Biochemist: The target is the DNA polymerase III beta subunit from Enterobacteriaceae.

Target sequence: MITVKRAEYLSALTCAGVKDVRYYINGIFFDSEGFIVATDGHRLFCGKATTEGESVIINVKAKPPAKFDHVIINTERHSATFIDDKAQEVLTSPIEIIDGRFPDWRRVSHFKPGKVEAIGIHMPYLADAAKCSKYFDKKANGVLEMQDSASATRFRLGQDAYMLIMPVRM

Starting minibinder: MIIKVKISEFFPILKKIRKEFGGKLKEVEAGKGQLTFTFKKGNKILKVIQREKEDYYELELQIYDE

Modelled complex:
Amino acid sequence: MITVKRAEYLSALTCAGVKDVRYYINGIFFDSEGFIVATDGHRLFCGKATTEGESVIINVKAKPPAKFDHVIINTERHSATFIDDKAQEVLTSPIEIIDGRFPDWRRVSHFKPGKVEAIGIHMPYLADAAKCSKYFDKKANGVLEMQDSASATRFRLGQDAYMLIMPVRM
Amino acid sequence: MIIKVKISEFFPILKKIRKEFGGKLKEVEAGKGQLTFTFKKGNKILKVIQREKEDYYELELQIYDE
Repeated sequence: MITVKRAEYLSALTCAGVKDVRYYINGIFFDSEGFIVATDGHRLFCGKATTEGESVIINVKAKPPAKFDHVIINTERHSATFIDDKAQEVLTSPIEIIDGRFPDWRRVSHFKPGKVEAIGIHMPYLADAAKCSKYFDKKANGVLEMQDSASATRFRLGQDAYMLIMPVRM
Repeated sequence: MIIKVKISEFFPILKKIRKEFGGKLKEVEAGKGQLTFTFKKGNKILKVIQREKEDYYELELQIYDE
């Protein structure tokens, strides 16, 4: 069984691959140490989830409902249940367990703080970071941490989550 | 207190339990064959622990002050 909050789940979906030939990035990775991770190779989301057993890559078939509080994923029954803030069932979806090796997200997430005068960013990814900030806090204030002009920028989200965005050439 | 419920009856029964206690869902935690729903109303905590058995769930309810 796996459980994850709305903010982390929607943020992971924002960063997951879309119809990529690398099928394993089109899903959401649940790390055995209690993390939800997604990437499309240009940005990465990492946040907390409750997990048990082996790490797994999951594709939830249904789109998330407009309102929910938690997702409960049952890997044995191949289902994901979206519940509201009163723990009432909103939607149950089939899932797919994707057979593949997810990228080494811990290595990619290694961060050396530094100073940089300018960094090139694909602006739609910055807009997505702003969107995801609102899932954690209505004010959408965030911490933007830099490394150098050729390394990812880290956007802190809530207390424990973050999004990495790879730079573009200037 | 331990209650036996049919799998299909779980969410309807959880709805009744939450209505009696009040409050909002704070967290859902997963374990091996187990879910824990934590509800909070002011300083009061209700935990509903759902343990999976062969064809039914066992629910354990715990109420305490935070």

Structural biologist: All structures and binding outcomes here are computed predictions, not measurements.

Biochemist: With the starting binder as the reference, do Lys4→Thr, Lys15→Arg and Ile63→Glu leave binding intact?

Structural biologist: Yes, and they improve predicted binding, so this design becomes the reference. On the binder's helix, Lys15 lies against target Gln88, while the longer arginine also reaches target Ala87. Binder Arg18 gains a hydrogen bond to the backbone of target Lys86. Positions 4 and 63 make no steady contact, so Arg15 is the likeliest contributor.

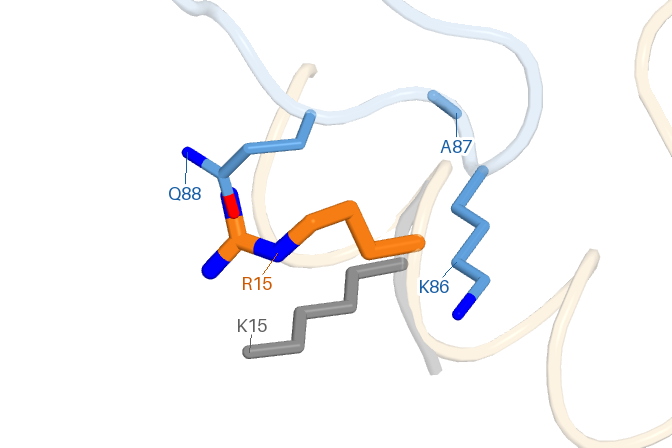
Lys15→Arg near target Lys86, Ala87 and Gln88, with the old side chain gray, the new one orange and target residues blue. Throughout, dashed lines are the polar contacts of just the one model drawn; the text follows the consensus of the predictions, so the two can differ.

Biochemist: Do Phe11→Leu, Val28→Lys and Ala30→Gln reduce binding?

Structural biologist: Yes, predicted binding falls sharply, and no reliable complex emerges. In the reference, binder Phe11 covers target Thr81, Ile83 and Glu89. On the binder's second strand, Val28 meets target Thr3, His70 and Ile72, and Ala30 meets target Met1 and Thr50. Long polar side chains probably fit these partly greasy sites poorly.

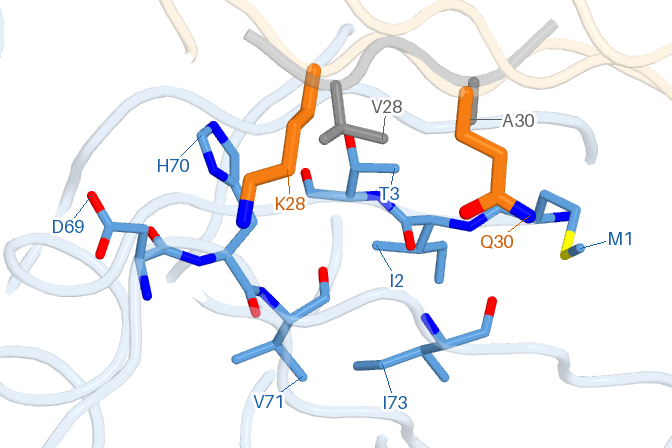
Val28→Lys and Ala30→Gln, laid onto the reference pose, near target Met1, Thr3 and His70.

Biochemist: Is the design with Ile7→Glu, Arg15→Lys, Arg18→Tyr and Glu63→Ile a better binder than the reference?

Structural biologist: No, it is predicted to be poorer. Binder Glu7 gains a salt bridge to target Arg77, but position 15 loses target Ala87, and Tyr18 lacks the hydrogen bond to target Lys86. The salt bridge from binder Glu27 to target Lys5 also disappears.

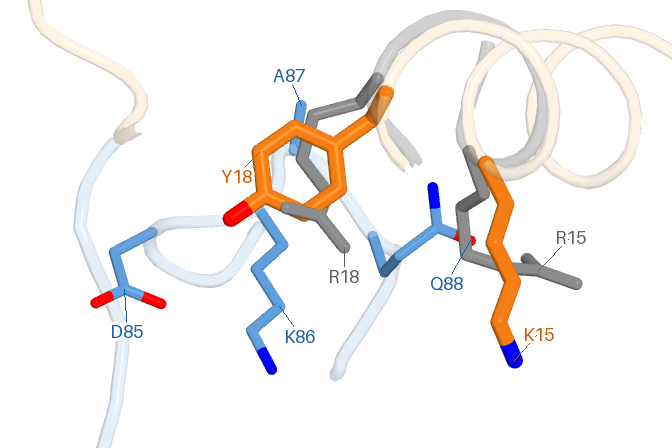
Arg15→Lys and Arg18→Tyr near target Lys86, Ala87 and Gln88.

Biochemist: Where does the design with Lys24→Gln, Glu27→Arg and Leu35→Met stand?

Structural biologist: Far behind the reference in the predictions, with no dependable placement. Originally, binder Lys24 touches target Asp85, Glu27 pairs with target Lys5, and Leu35 rests on target Met1 and Ile72. Reversing the charge at 27 could turn attraction into repulsion, though any of the three may contribute.

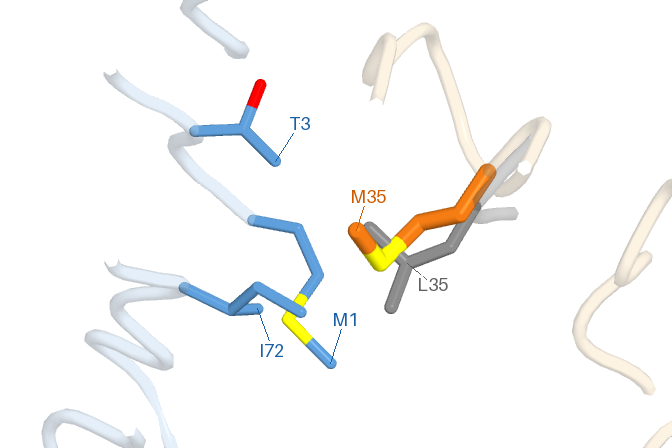
Leu35→Met near target Met1, Thr3 and Ile72.

Biochemist: Do Arg18→Ala, Gly31→Ala and Glu66→Gln leave binding intact?

Structural biologist: Yes, predicted binding is essentially untouched, and the reference stays. Binder Ala18 gives up the hydrogen bond and most of the packing with target Lys86, while Lys32 gains a backbone hydrogen bond to target Glu52. Positions 31 and 66 remain peripheral. Arg18 therefore seems dispensable here.

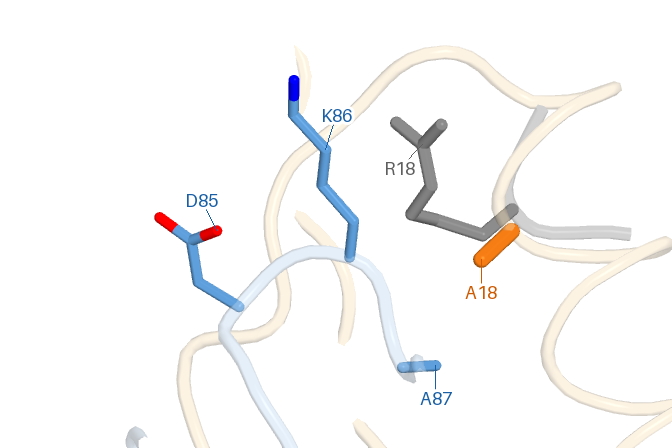
Arg18→Ala near target Asp85, Lys86 and Ala87.

Biochemist: Do Phe11→Thr and Tyr57→His reduce binding?

Structural biologist: Yes, the predicted loss is large, and the binder's position becomes uncertain. Binder Tyr57 has no steady target contact, so suspicion falls on Phe11. A small threonine is unlikely to replace a ring spanning target Thr81, Ile83 and Glu89.

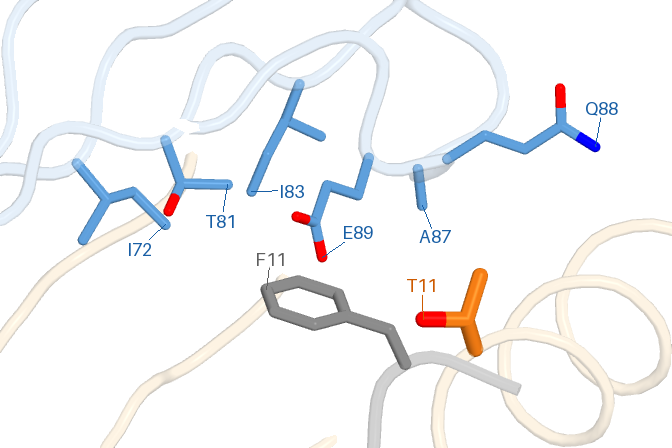
Phe11→Thr near target Thr81, Ile83 and Glu89.

Biochemist: Do Arg18→Ser and Phe37→Met make a better binder?

Structural biologist: No, a much poorer one is predicted. Phe37, on the binder's third strand, presses against target Ile72, whereas methionine only grazes it, and binder Val28 loses that contact too. Ser18 still hydrogen-bonds to target Lys86. Since alanine is tolerated at 18, losing the ring at 37 is the likelier cause.

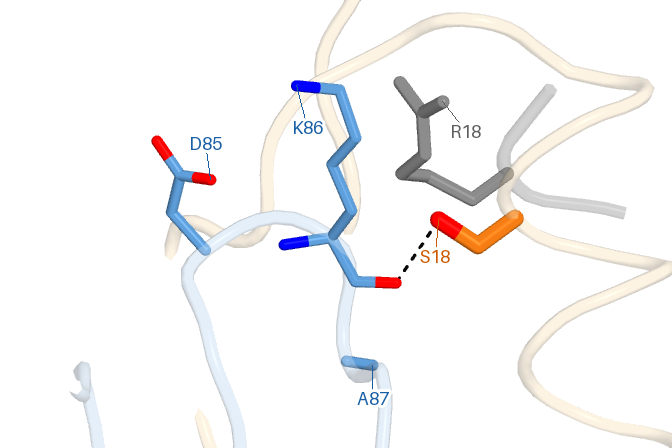
Arg18→Ser near target Asp85, Lys86 and Ala87.

Biochemist: Where do Ile7→Asp, Phe11→His, Arg15→Tyr and Glu52→Tyr leave the binder?

Structural biologist: Far behind the reference in predicted binding. The more polar His11 keeps none of phenylalanine's steady contacts, suggesting that a ring alone is insufficient. Binder Tyr15 retains target Gln88 but loses Ala87, and new packing between binder Tyr52 and target Met1 does not compensate.

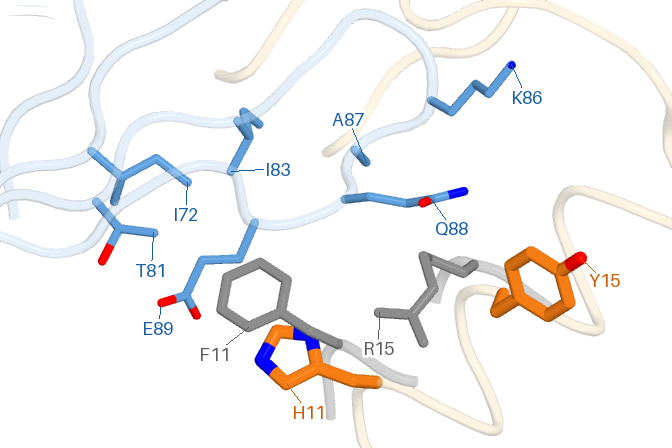
Phe11→His and Arg15→Tyr near target Thr81, Ile83, Ala87 and Gln88.

Biochemist: Do Val5→Ile, Arg15→Lys, Arg18→Ala and Gly33→Asn leave binding intact?

Structural biologist: No, they impair predicted binding. Binder Lys15 again misses target Ala87, and Ala18 only brushes target Lys86. Positions 5 and 33 make little or no contact either way. Because Ala18 is tolerated alongside Arg15, the return to lysine is the main suspect.

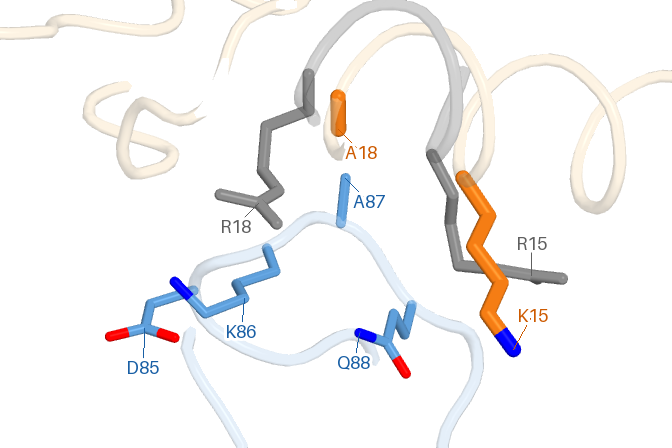
Arg15→Lys and Arg18→Ala near target Lys86, Ala87 and Gln88.

Biochemist: Do Arg15→Asn, Leu25→Ile, Glu27→Arg and Ala30→Pro reduce binding?

Structural biologist: Yes, modelled binding drops. Binder Asn15 loses target Ala87, Ile25 loses target Ile83, and Arg27 loses the salt bridge to target Lys5. Pro30 packs more widely but forfeits the backbone hydrogen bond to target Thr50, plausibly because proline has no amide hydrogen.

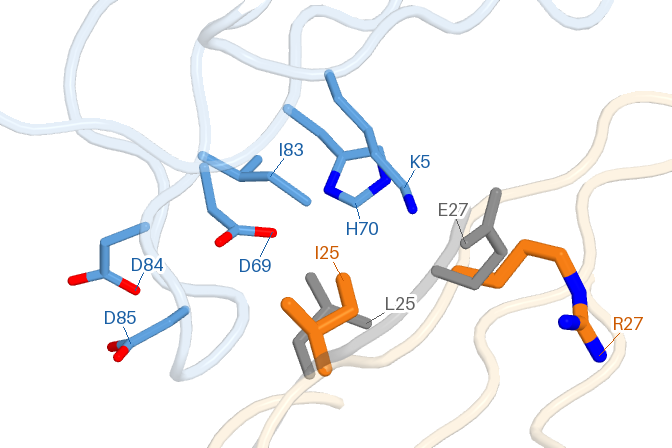
Leu25→Ile and Glu27→Arg near target Lys5, His70, Ile83 and Asp85.

Biochemist: Is the design with Arg18→Trp, Lys26→Arg, Asn43→Lys and Glu66→Gln a better binder?

Structural biologist: Yes, it is the better binder by prediction, and all four substitutions enter the reference. Binder Trp18 lies across target Lys86 and Ala87, while Arg15 leaves that alanine and takes over the hydrogen bond to the target's Lys86 backbone. The other substitutions make little or no contact, so this pairing of a broad ring with a hydrogen-bond donor may explain the gain.

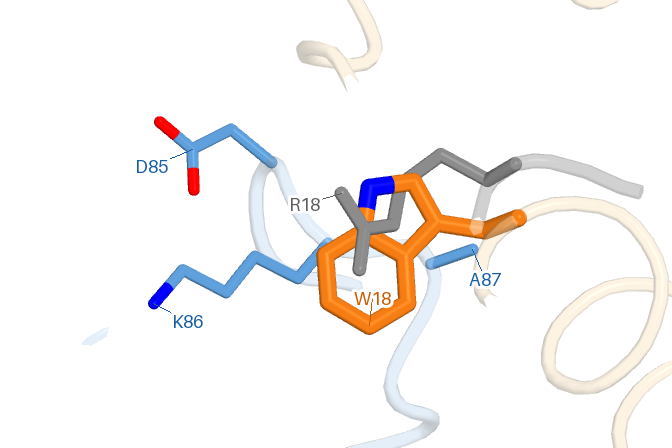
Arg18→Trp near target Asp85, Lys86 and Ala87.

Biochemist: Where does the design with Lys24→Arg and Val28→Phe stand?

Structural biologist: Far behind the new reference, with no convincing complex predicted. Binder Lys24 forms a salt bridge with target Asp85, which arginine could in principle preserve. More probably, phenylalanine is too bulky for Val28's place against target Thr3, His70 and Ile72.

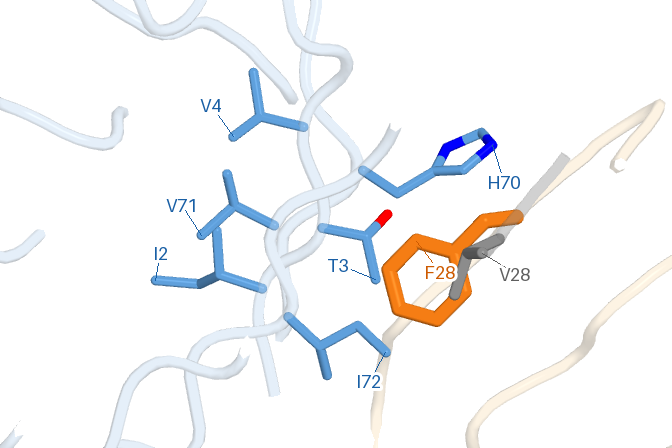
Val28→Phe, laid onto the reference pose, near target Thr3, His70 and Ile72.

Biochemist: Do Leu25→His and Arg26→Gln leave binding intact?

Structural biologist: No, they severely impair predicted binding, leaving no trustworthy pose. Binder Arg26 hardly meets the target, but Leu25 nestles against target His70, Ile83 and Asp85, with backbone hydrogen bonds to His70 and Asp85. A polar ring may disturb that close fit.

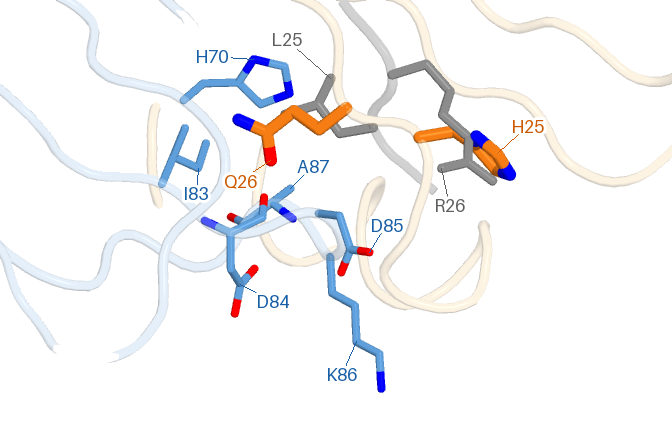
Leu25→His and Arg26→Gln, laid onto the reference pose, near target His70, Ile83 and Asp85.

Biochemist: Do Ile13→Thr and Gln50→Arg reduce binding?

Structural biologist: No, they increase predicted binding, and both join the reference. The contacts do not really explain it. Binder position 13 has no steady target contact, and position 50 only skims target Met1 before and after. Elsewhere, Ala30 gains packing against target Thr50, while Lys24 loses its salt bridge to target Asp85.

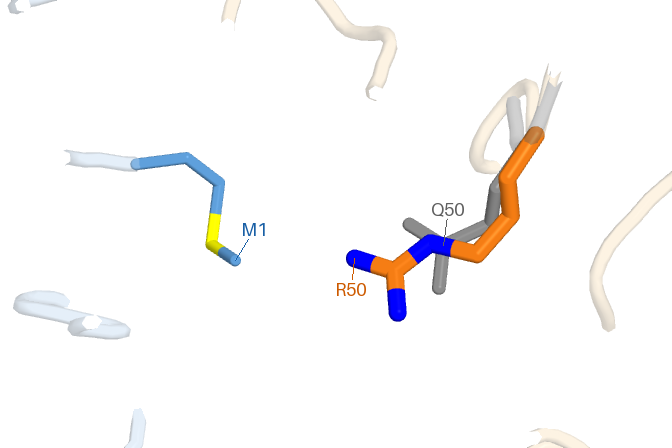
Gln50→Arg near target Met1.

Biochemist: Do Arg15→Ala, Leu25→Ile, Lys32→Trp and Leu35→Arg make a better binder?

Structural biologist: No, it is predicted to be far poorer and cannot be placed reliably. Alanine cannot supply binder Arg15's hydrogen bonds to target Lys86 and Gln88, and Arg35 would put a charge where leucine meets the hydrophobic target Met1. Reshaping Leu25 or enlarging the peripheral Lys32 could add to the damage.

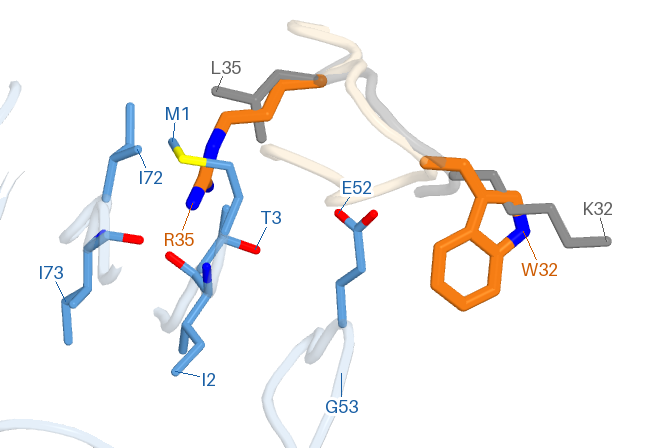
Lys32→Trp and Leu35→Arg, laid onto the reference pose, near target Met1, Glu52 and Ile72.

Biochemist: Where do Ile7→Gln and Leu25→Asn leave the binder?

Structural biologist: Behind the reference in predicted binding. Binder Gln7 trades packing against target Arg77 for a hydrogen bond. Asn25 keeps the backbone pairing with target Asp85 but exchanges target His70 and Ile83 for Lys86 and Ala87. The loss suggests that leucine's side chain matters beyond that pairing.

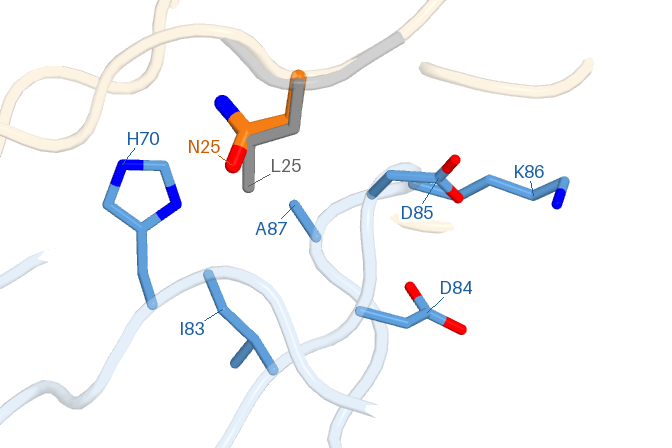
Leu25→Asn near target His70, Ile83, Asp85, Lys86 and Ala87.

Biochemist: Do Arg15→Gln, Phe39→Tyr and Arg50→Lys leave binding intact?

Structural biologist: No, predicted binding is badly impaired, and the arrangement is uncertain. The shorter glutamine may miss binder Arg15's hydrogen bonds, while Tyr39 adds a hydroxyl to a ring resting on target Ala87. Binder Arg50 makes scant contact, but its replacement cannot be cleared of blame.

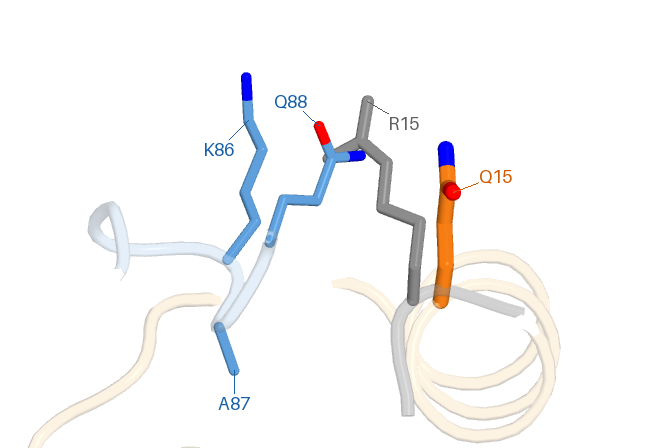
Arg15→Gln near target Lys86, Ala87 and Gln88.

Biochemist: Do Ile7→Ala, Arg15→Lys, Val28→Ala and Leu35→Phe reduce binding?

Structural biologist: Yes, predicted binding falls steeply, with no credible docking. The alanines probably remove packing, at binder position 7 against target Arg77 and at 28 against target His70 and Ile72. Lys15 may not reproduce arginine's hydrogen bonds, and Phe35 may crowd target Met1.

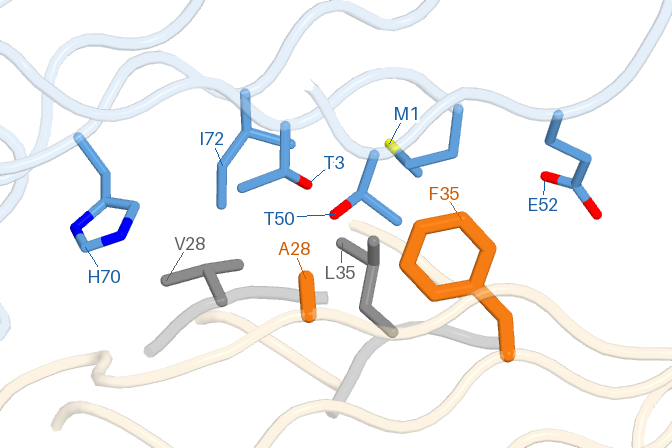
Val28→Ala and Leu35→Phe near target Met1, Thr3, His70 and Ile72.

Biochemist: Which design is best overall?

Structural biologist: The current reference, carrying Lys4→Thr, Ile13→Thr, Lys15→Arg, Arg18→Trp, Lys26→Arg, Asn43→Lys, Gln50→Arg, Ile63→Glu and Glu66→Gln. It is predicted to bind far better than the start, with a confidently modelled interface.

Final sequence: MIITVKISEFFPTLRKIWKEFGGKLREVEAGKGQLTFTFKKGKKILKVIRREKEDYYELELQEYDQ

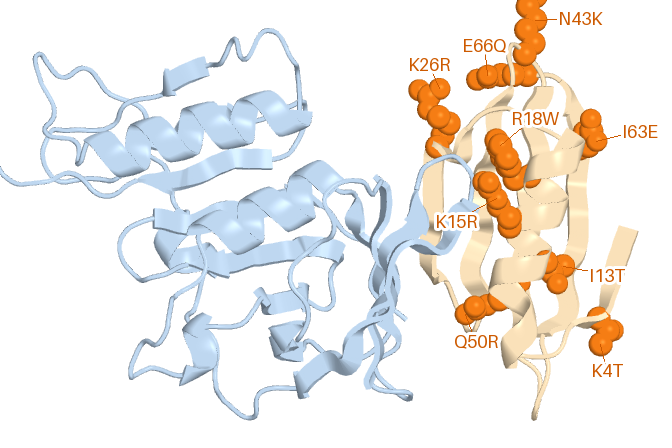
The final complex, with the target pale blue, the binder pale orange and side chains that differ from the start as orange spheres.

Biochemist: What does this target want from a binder?

Structural biologist: The predictions favor closely fitted hydrophobic side chains over target Met1, Ile72, Ile83 and Ala87. On the binder, that means phenylalanine at 11, 37 and 39, leucine at 25 and 35, valine at 28 and a small alanine at 30, with backbone hydrogen bonds from 25, 28 and 30 securing the second strand.

Around that patch, they favor binder Arg15 hydrogen-bonding to target Lys86 and Gln88, and an acidic residue at 27 facing target Lys5. Binder position 18 seems more permissive, although the best design has tryptophan there, covering target Lys86 and Ala87.

Because the substitutions come in groups, these individual preferences are inferences. Still, the predictions argue against polar or charged residues in the hydrophobic patch, resizing Val28, reversing the charge at 27, or replacing Arg15, even with lysine.